User: The target is BglJ, a transcriptional activator from Enterobacterales, or possibly one domain of it. Its site is mostly helical, and the binder is an antibody Fv.

Target: MTNTERKVLSHLFAGLSMADIAALYHRSIKTISAHKCNSMRKLGVDNDADLFLRLRRDVALADNAFTD

Starting design: VH: QVQLVQSGAEVKKPGSSVKVSCKASGGSFSNYYVGWVRQAPGQGLEWVGSVLPMFGKPNYARKFQGRVTITADKSSNIAYMELTSLRFEDTAVYYCAREEYPDDDDDPLDGLYHFLVWGQGTTVTVSS VL: QSALTQPPSASGSPGQSVTISCTGTYNDPLDDLDVSWYQQHAGKVPKLMIFEVSKRPSGVPDRFSGSKSGNTASLTVSGLQAEDEADYYCSSYFWILLIYVFGGGTKLTVL

Modelled complex:
């Protein structure tokens, strides 16, 4: 994944909408959507539900790897 | 360019709270994460948490969850970090820092998370 | 404990090169390690030296360089000078956990 794709996904997972992200960076919603779709293709997911399920699963796995 | 100016040093008793402020001048907070990083005497840098002022969305290090509140007032360009139930080990210099792109020509969407602009630090001493 | 591990110290003589490592403990193939490096002189605020693994902010000399191999990022200081004596921290944002992490720091001594 590119740095831009990770950044878009990070904001989505933090609870920002695509419109919020577009406003934050002064970009069109189409541009943000393209980055999201590209990331989903690279992750092998077809829809938002599977995307967020994948991200939540990865958080659970990562929490075991990271100790403060 | 942008400068971050923090509130003055604080001496606090254990069990009390402290609220440190960080004001941006020459620029705005609204589009950038504002992070709080502390450094105890002789120790390394430790991220406490960050907030995105445009949306008021904080994230906290797990160590501080439940004791820290990070807020921002977008209209005044001031961010705040409040730490409660203070302990002796909370004695540290607390820095605010703003995430941004280091060069004016770089696309902020292409950039990754890093702290370019730092406040001068606020010393918080917890003693009885 | 930090998710980014650095050696506690490094040293070199003037004119030599020194490399400081930063190793991530999280090995997700989809989450490439992306690090920044901060320099801190005693009693001073941290200064960003490297971001996005290898990019330098304006005003940072090109004798500071960054690289990555697998889960290990490296800061190389070439042409070592007395003013390079400082503490160096790597850092990364772990976007899936929404947390920012600093390494434990490396004290660079110029002999």
């Amino acid at each position: 994944m590119t740095n831009t794709e990770r950044k878009v996904l990070s904001h989505l997972f933090a609870g920002l909408s695509m419109a919020d992200i577009a406003a934050l960076y002064h970009r069109s919603i189409k541009t943000i959507s393209a980055h999201k779709c590209n990331s989903m293709r690279k992750l092998g997911v077809d829809n938002d539900a599977d995307l967020f399920l994948r991200l939540r699963r990865d958080v659970a796995l990562a929490d075991n790897a990271f100790t403060d | 360019q942008v400068q971050l100016v923090q509130s003055g040093a604080e001496v606090k008793k254990p069990g009390s709270s402290v609220k440190v402020s960080c004001k941006a001048s020459g620029g705005s907070f609204s589009n950038y994460y504002v992070g709080w990083v502390r450094q105890a005497p002789g120790q390394g840098l430790e991220w406490v948490g960050s907030v995105l002022p445009m949306f008021g969305k904080p994230n906290y290090a797990r160590k501080f969850q439940g004791r820290v509140t990070i807020t921002a007032d977008k209209s005044s360009n001031i961010a705040y970090m409040e730490l409660t139930s203070l302990r002796f080990e909370d004695t540290a210099v607390y820095y605010c820092a703003r995430e941004e792109y280091p060069d004016d020509d770089d696309d902020p969407l292409d950039g990754l998370y890093h702290f370019l602009v730092w406040g001068q630090g606020t010393t918080v001493t917890v003693s009885s | 404990q930090s998710a980014l591990t650095q050696p506690p110290s490094a040293s070199g003589s003037p004119g030599q090169s020194v490399t400081i490592s930063c190793t991530g403990t999280y090995n997700d193939p989809l989450d490439d390690l992306d690090v920044s490096w901060y320099q801190q002189h005693a009693g001073k605020v941290p200064k960003l030296m490297i971001f996005e693994v290898s990019k330098r902010p304006s005003g940072v000399p090109d004798r500071f360089s960054g690289s990555k191999s697998g889960n290990t990022a490296s800061l190389t200081v070439s042409g070592l000078q007395a003013e390079d004596e400082a503490d160096y921290y790597c850092s990364s944002y772990f976007w899936i956990l929404l947390i920012y992490v600093f390494g434990g720091g490396t004290k660079l001594t110029v002999l």

How do they meet?

Advisor: All structures and outcomes here are computed, not measured. H: and L: mark the heavy and light chains, each numbered sequentially; target residues have no prefix. CDR-H2 covers Leu16 and Leu24, CDR-H3 runs along Thr4, Lys7 and Tyr25, and CDR-L3 reaches Leu55, Val59 and Phe66. Each mutant is compared with the working design, the best so far.

User: H:Phe55→Lys changes a contact with Leu16, Asp20 and Leu24, H:Gly111→Trp a residue whose backbone bonds to Lys7, and L:Phe94→Val a contact with Phe66. Should this mutant bind worse?

Advisor: Yes, it is predicted to. No reliable pose emerges, but lysine may suit the two leucines poorly.

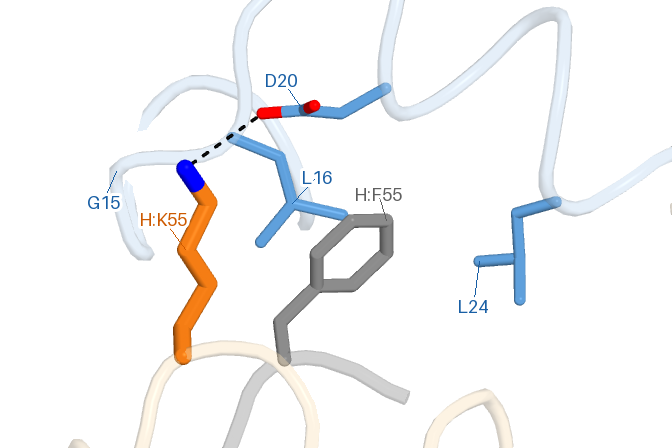
H:Phe55→Lys beside Leu16, Asp20 and Leu24, with the old side chain gray, the new orange and target residues blue. Here and below, any dashes link polar atoms that lie close in one sampled model; the discussion ignores those that don't recur across predictions.

User: H:Tyr33→Thr, L:Phe94→Leu and L:Leu98→Phe replace residues touching His11, Phe66 and Ala14, respectively. True or false: binding changes very little.

Advisor: True, as modelled. H:Thr33 loses His11, L:Leu94 keeps Phe66, and L:Phe98 spans Ser10, Phe13 and Ala14. H:Tyr113 adds a hydrogen bond to Lys7's backbone, so gains may offset the loss.

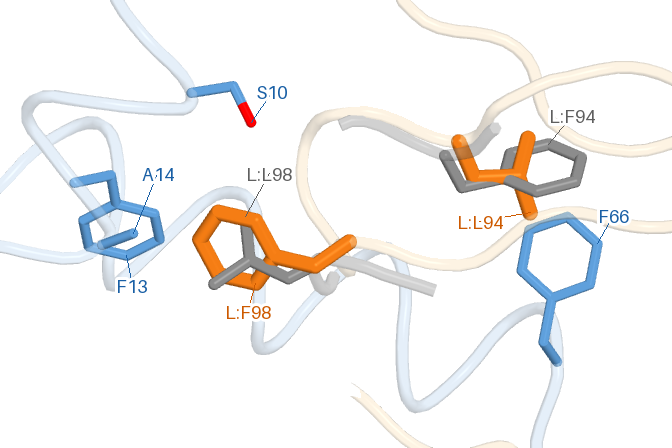
L:Leu98→Phe and L:Phe94→Leu with Ser10, Phe13, Ala14 and Phe66.

User: H:Pro108 and H:Gly111 make backbone bonds to Lys7, the proline also touches Tyr25, and L:Ile96 meets Asp58 and Val59. Is binding better or worse with H:Pro108→Tyr, H:Gly111→Glu and L:Ile96→Phe?

Advisor: Worse, by prediction, with no dependable structure. Losing proline's rigidity might loosen CDR-H3.

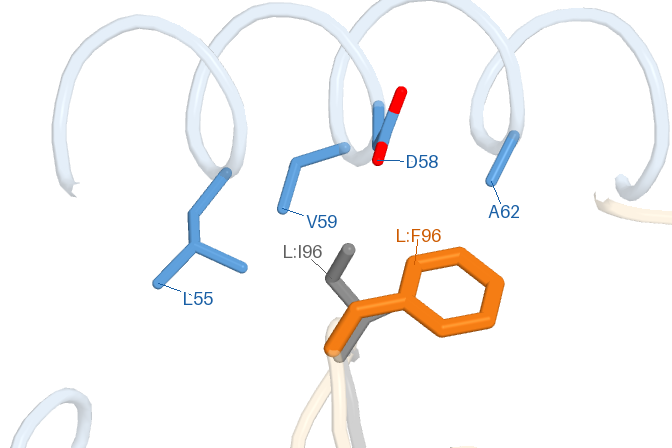
L:Ile96→Phe near Leu55, Asp58 and Val59.

User: Would H:Phe55→Leu at the leucine patch, L:Asp31→Glu at the edge of Arg6 and L:Phe94→Leu against Phe66 disrupt binding?

Advisor: Yes, predicted binding weakens. The pose is uncertain, leaving the cost of these mild swaps unexplained.

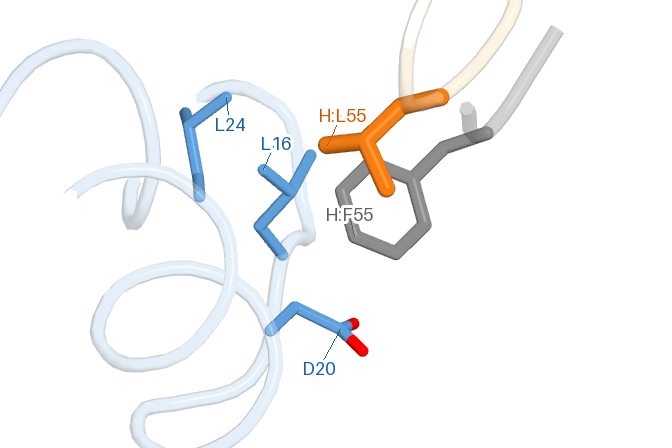
H:Phe55→Leu beside Leu16, Asp20 and Leu24.

User: Take H:Phe55→Pro at that patch, H:Tyr113→Glu where the ring lies against Lys7, and L:Ile96→Leu at Asp58 and Val59. A better or worse binder?

Advisor: A worse one is expected, without a settled pose. Proline could distort CDR-H2, and glutamate lacks a ring to rest on lysine's carbon chain.

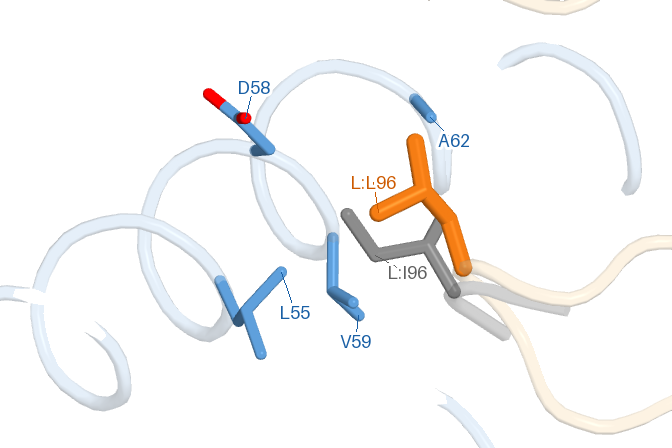
L:Ile96→Leu near Leu55, Asp58 and Val59.

User: Next are H:Phe55→Tyr at the leucines, L:Tyr93→Phe at a hydrogen bond to Ser10, and L:Leu97→Ile against Val59, Ala62 and Phe66. Should binding be worse?

Advisor: No, it computes about the same. H:Tyr55 and L:Ile97 preserve the packing. A new hydrogen bond from H:Tyr55 to Asp20's backbone may balance the one lost at Ser10.

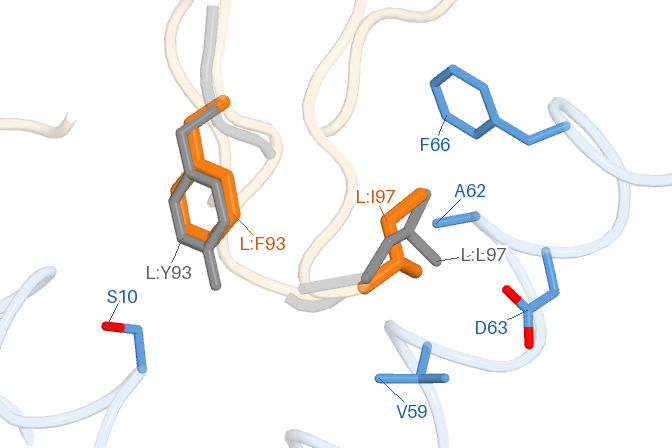
L:Leu97→Ile and L:Tyr93→Phe with Ser10, Val59, Ala62 and Phe66.

User: H:Asp107 forms a salt bridge with Arg27, H:Tyr113 rests on Lys7, and L:Tyr93 bonds to Ser10. True or false: H:Asp107→Tyr, H:Tyr113→Asn and L:Tyr93→Phe together change little.

Advisor: False; modelled binding deteriorates. The new contacts are unclear, but removing the charge facing Arg27 or the ring on Lys7 could be responsible.

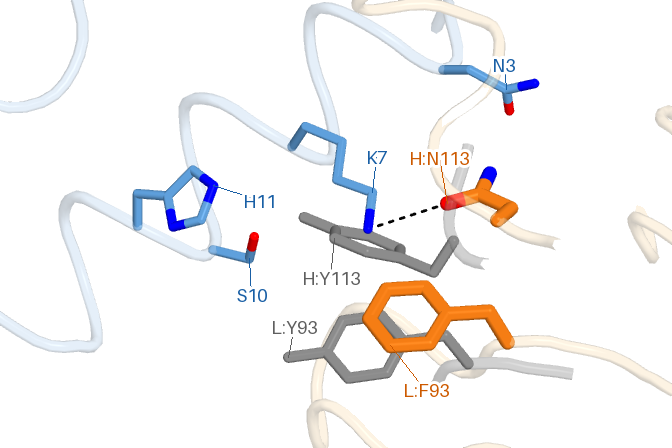
H:Tyr113→Asn and L:Tyr93→Phe near Lys7 and Ser10.

User: What about H:Met54→Val on Leu24, H:Lys57→Leu on Leu16, and H:Pro108→Ile at Lys7 and Tyr25: better or worse?

Advisor: Worse, in the prediction, and no pose is trustworthy. Valine's shorter reach or the missing proline may matter.

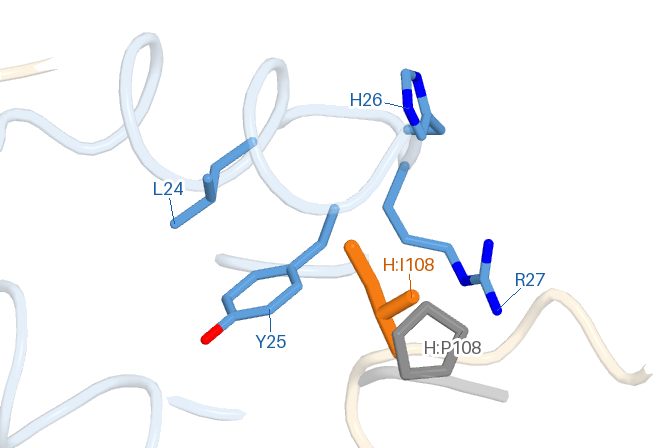
H:Pro108→Ile near Leu24, Tyr25 and Arg27.

User: H:Asn31 hydrogen-bonds to His26, H:Gly111 to Lys7, and L:Leu97 touches Val59, Ala62 and Phe66. Would H:Asn31→Gln, H:Gly111→Pro and L:Leu97→Tyr disrupt binding?

Advisor: Yes, binding is expected to suffer. No clear structure results, though proline may restrict the backbone approaching Lys7.

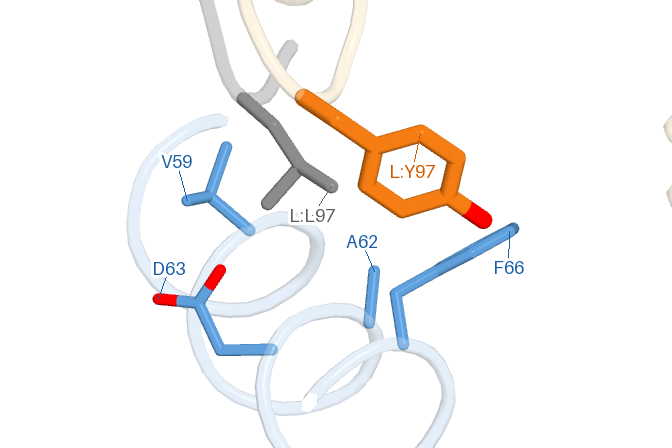
L:Leu97→Tyr beside Val59, Ala62 and Phe66.

User: Do H:Tyr33→Leu at His11, H:Gly111→Leu at Lys7 and L:Phe94→Tyr at Phe66 make a better or worse binder?

Advisor: Neither; predicted binding is comparable, so the start remains the working design. H:Leu33 loses His11, L:Tyr94 retains Phe66, and L:Leu98 gains Phe13. H:Leu111 keeps the backbone bond, which apparently does not require glycine.

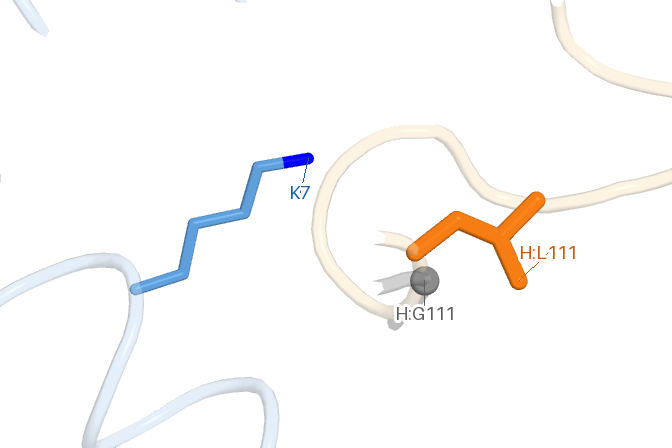
H:Gly111→Leu beside Lys7.

User: L:Leu33 has no stable contact, L:Tyr93 bonds to Ser10, and L:Ile96 meets Asp58 and Val59. Should the mutant with L:Leu33→Asn, L:Tyr93→Thr and L:Ile96→Leu bind worse?

Advisor: No, it is predicted to bind far better and becomes the working design. L:Leu96 nestles among Phe13, Leu55 and Val59, while L:Asn33 and L:Thr93 only graze Phe66. L:Phe94 gains Val59 and Ala62, and L:Asp32 forms a salt bridge with Arg6. Some contacts go, including H:Asp110's bond to Thr4. CDR-L3 seems to settle more fully onto hydrophobic surface, though no single swap can take the credit.

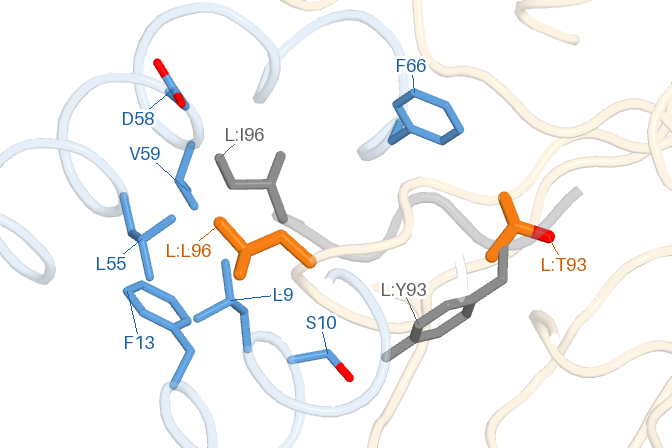
L:Ile96→Leu and L:Tyr93→Thr with Phe13, Leu55, Val59 and Phe66.

User: H:Leu112 touches Asn3, L:Pro29 has no lasting contact, and L:Leu96 sits in that hydrophobic cluster. True or false: H:Leu112→Gly, L:Pro29→Phe and L:Leu96→Ile change little.

Advisor: False; computed binding improves, making this the working design. L:Ile96 keeps the same three partners, H:Gly112 brushes Lys7, and L:Phe29 skims Phe66. H:Asp110 regains Thr4, L:Tyr26 regains Ala62, and H:Arg62 bonds to Thr67, although the Arg6 salt bridge and L:Glu52's bond to Asn3 disappear. The benefit may be indirect, perhaps from glycine letting CDR-H3 relax.

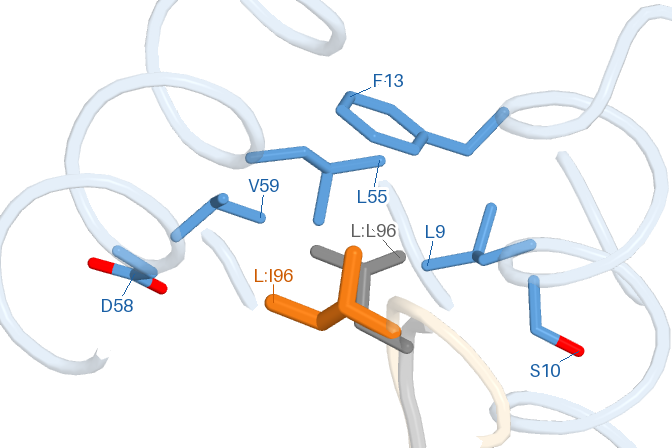
L:Leu96→Ile among Phe13, Leu55 and Val59.

User: Consider H:Phe55→Leu on Leu16, Asp20 and Leu24, L:Asp32→Glu just reaching Arg6, and L:Asp34→Asn at a hydrogen bond to Asn3. Better or worse?

Advisor: Neither; the prediction is about the same, and the swaps are not kept. H:Leu55 holds both leucines, L:Glu32 still grazes Arg6, and L:Asn34 keeps the bond. An aliphatic side chain seems adequate at H:55 in this setting.

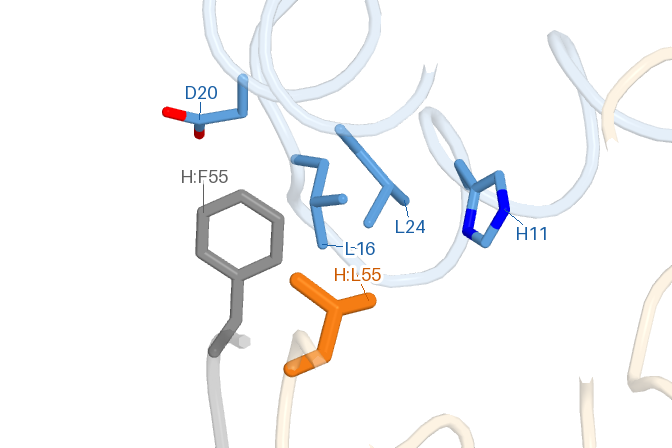
H:Phe55→Leu with His11, Leu16, Asp20 and Leu24.

User: H:Leu52 lies on Leu24, while H:Gly111 and H:Tyr113 hold Lys7. Would H:Leu52→Asn, H:Gly111→Trp and H:Tyr113→Lys disrupt binding?

Advisor: Yes, severely, by prediction. H:Trp111 keeps its backbone bond and adds Tyr25, but H:Asn52 hardly reaches Leu24, H:Lys113 loses contact, and H:Pro108 no longer bonds to Lys7. Lost packing and a positive charge near Lys7 are plausible causes.

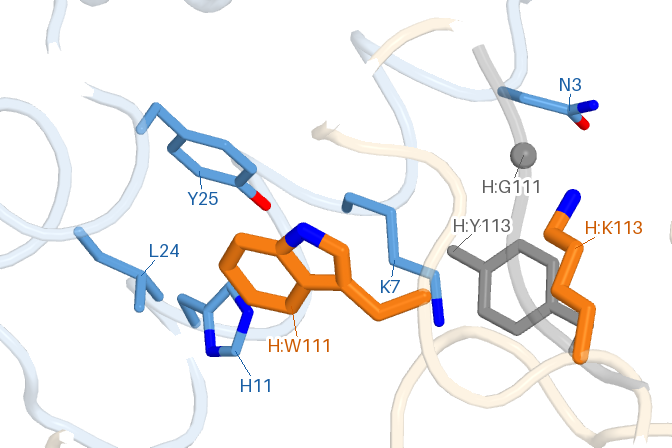
H:Gly111→Trp and H:Tyr113→Lys near Lys7 and Tyr25, with the old binder overlaid on the new pose.

User: Do H:Tyr33→Phe at His11, H:Leu109→Phe at Thr4 and Tyr25, and L:Phe94→Asn at Val59 and Ala62 give a better or worse binder?

Advisor: A far worse one, as modelled. H:Phe33 keeps His11. H:Phe109 adds Val8, Arg27, Ile32 and His35, and its backbone bond moves from Thr4 to Lys7. L:Asn94 has no stable contact. Losing that hydrophobic packing, or shifting CDR-H3, may outweigh the additions.

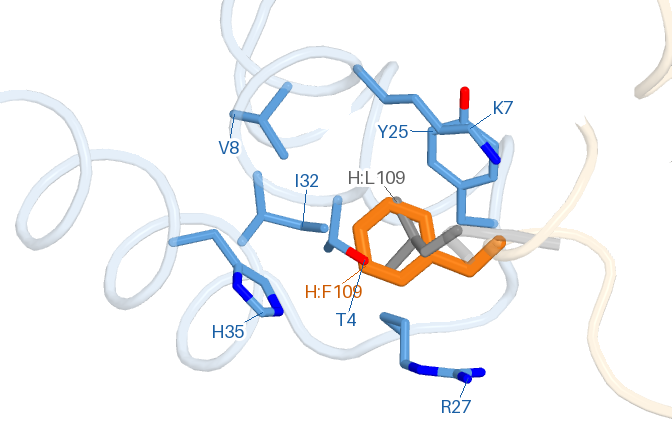
H:Leu109→Phe among Thr4, Val8, Tyr25, Ile32 and His35.

User: L:Asn33 now lacks a steady partner, L:Phe94 covers Val59 and Ala62, and L:Leu98 touches Ser10. Should L:Asn33→Leu, L:Phe94→Asn and L:Leu98→Asn worsen binding?

Advisor: Yes, predicted binding is far worse. L:Leu33 remains unengaged, L:Asn94 shifts to Phe66, L:Asn98 scarcely meets Ser10, and H:Pro108 loses its Lys7 bond. Polar amides probably weaken CDR-L3's hydrophobic face.

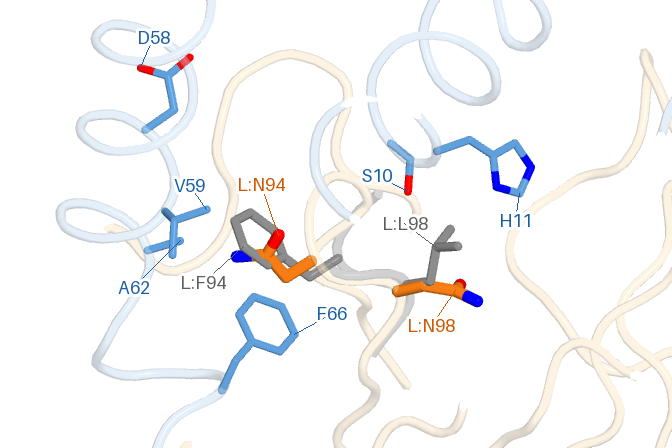
L:Phe94→Asn and L:Leu98→Asn with Ser10, Val59, Ala62 and Phe66.

User: Which design is best overall?

Advisor: The one carrying H:Leu112→Gly, L:Pro29→Phe, L:Leu33→Asn and L:Tyr93→Thr, with L:Ile96 restored. It is predicted to bind far better than the start, with a confidently modelled interface.

Final design: VH: QVQLVQSGAEVKKPGSSVKVSCKASGGSFSNYYVGWVRQAPGQGLEWVGSVLPMFGKPNYARKFQGRVTITADKSSNIAYMELTSLRFEDTAVYYCAREEYPDDDDDPLDGGYHFLVWGQGTTVTVSS VL: QSALTQPPSASGSPGQSVTISCTGTYNDFLDDNDVSWYQQHAGKVPKLMIFEVSKRPSGVPDRFSGSKSGNTASLTVSGLQAEDEADYYCSSTFWILLIYVFGGGTKLTVL

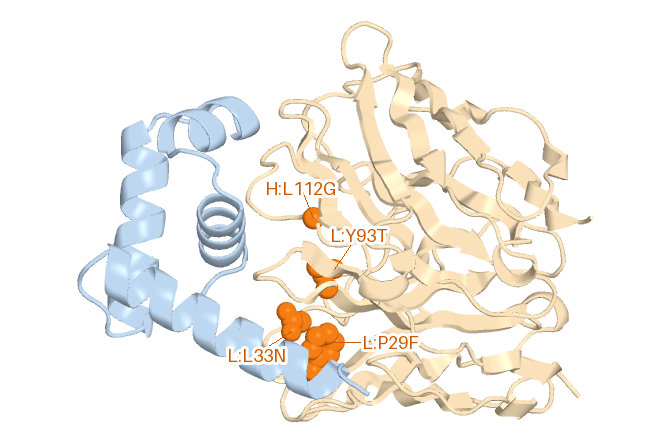
The final complex, with the target pale blue, the binder pale orange and side chains differing from the start as orange spheres.

User: What does this target want from a binder?

Advisor: The predictions favor a hydrophobic CDR-L3: L:Phe94 on Val59 and Ala62, L:Trp95 against Leu9 and Leu55, isoleucine or leucine at L:96 among Phe13, Leu55 and Val59, and nonpolar residues at L:97 and L:98. Small polar residues at L:33 and L:93 accompany the largest gain.

In the heavy chain, they favor hydrophobic side chains at H:52, H:54 and H:55 over Leu16 and Leu24, and acidic H:Asp107 facing Arg27. They also favor keeping H:Pro108, H:Leu109 and aromatic H:Tyr113, along with the loop's backbone bonds to Thr4 and Lys7.

They disfavor asparagine at L:94, lysine or proline at H:55, and charged or small polar replacements for H:Tyr113. Extra contacts alone do not ensure better predicted binding, and because the swaps come in groups, each preference remains an inference.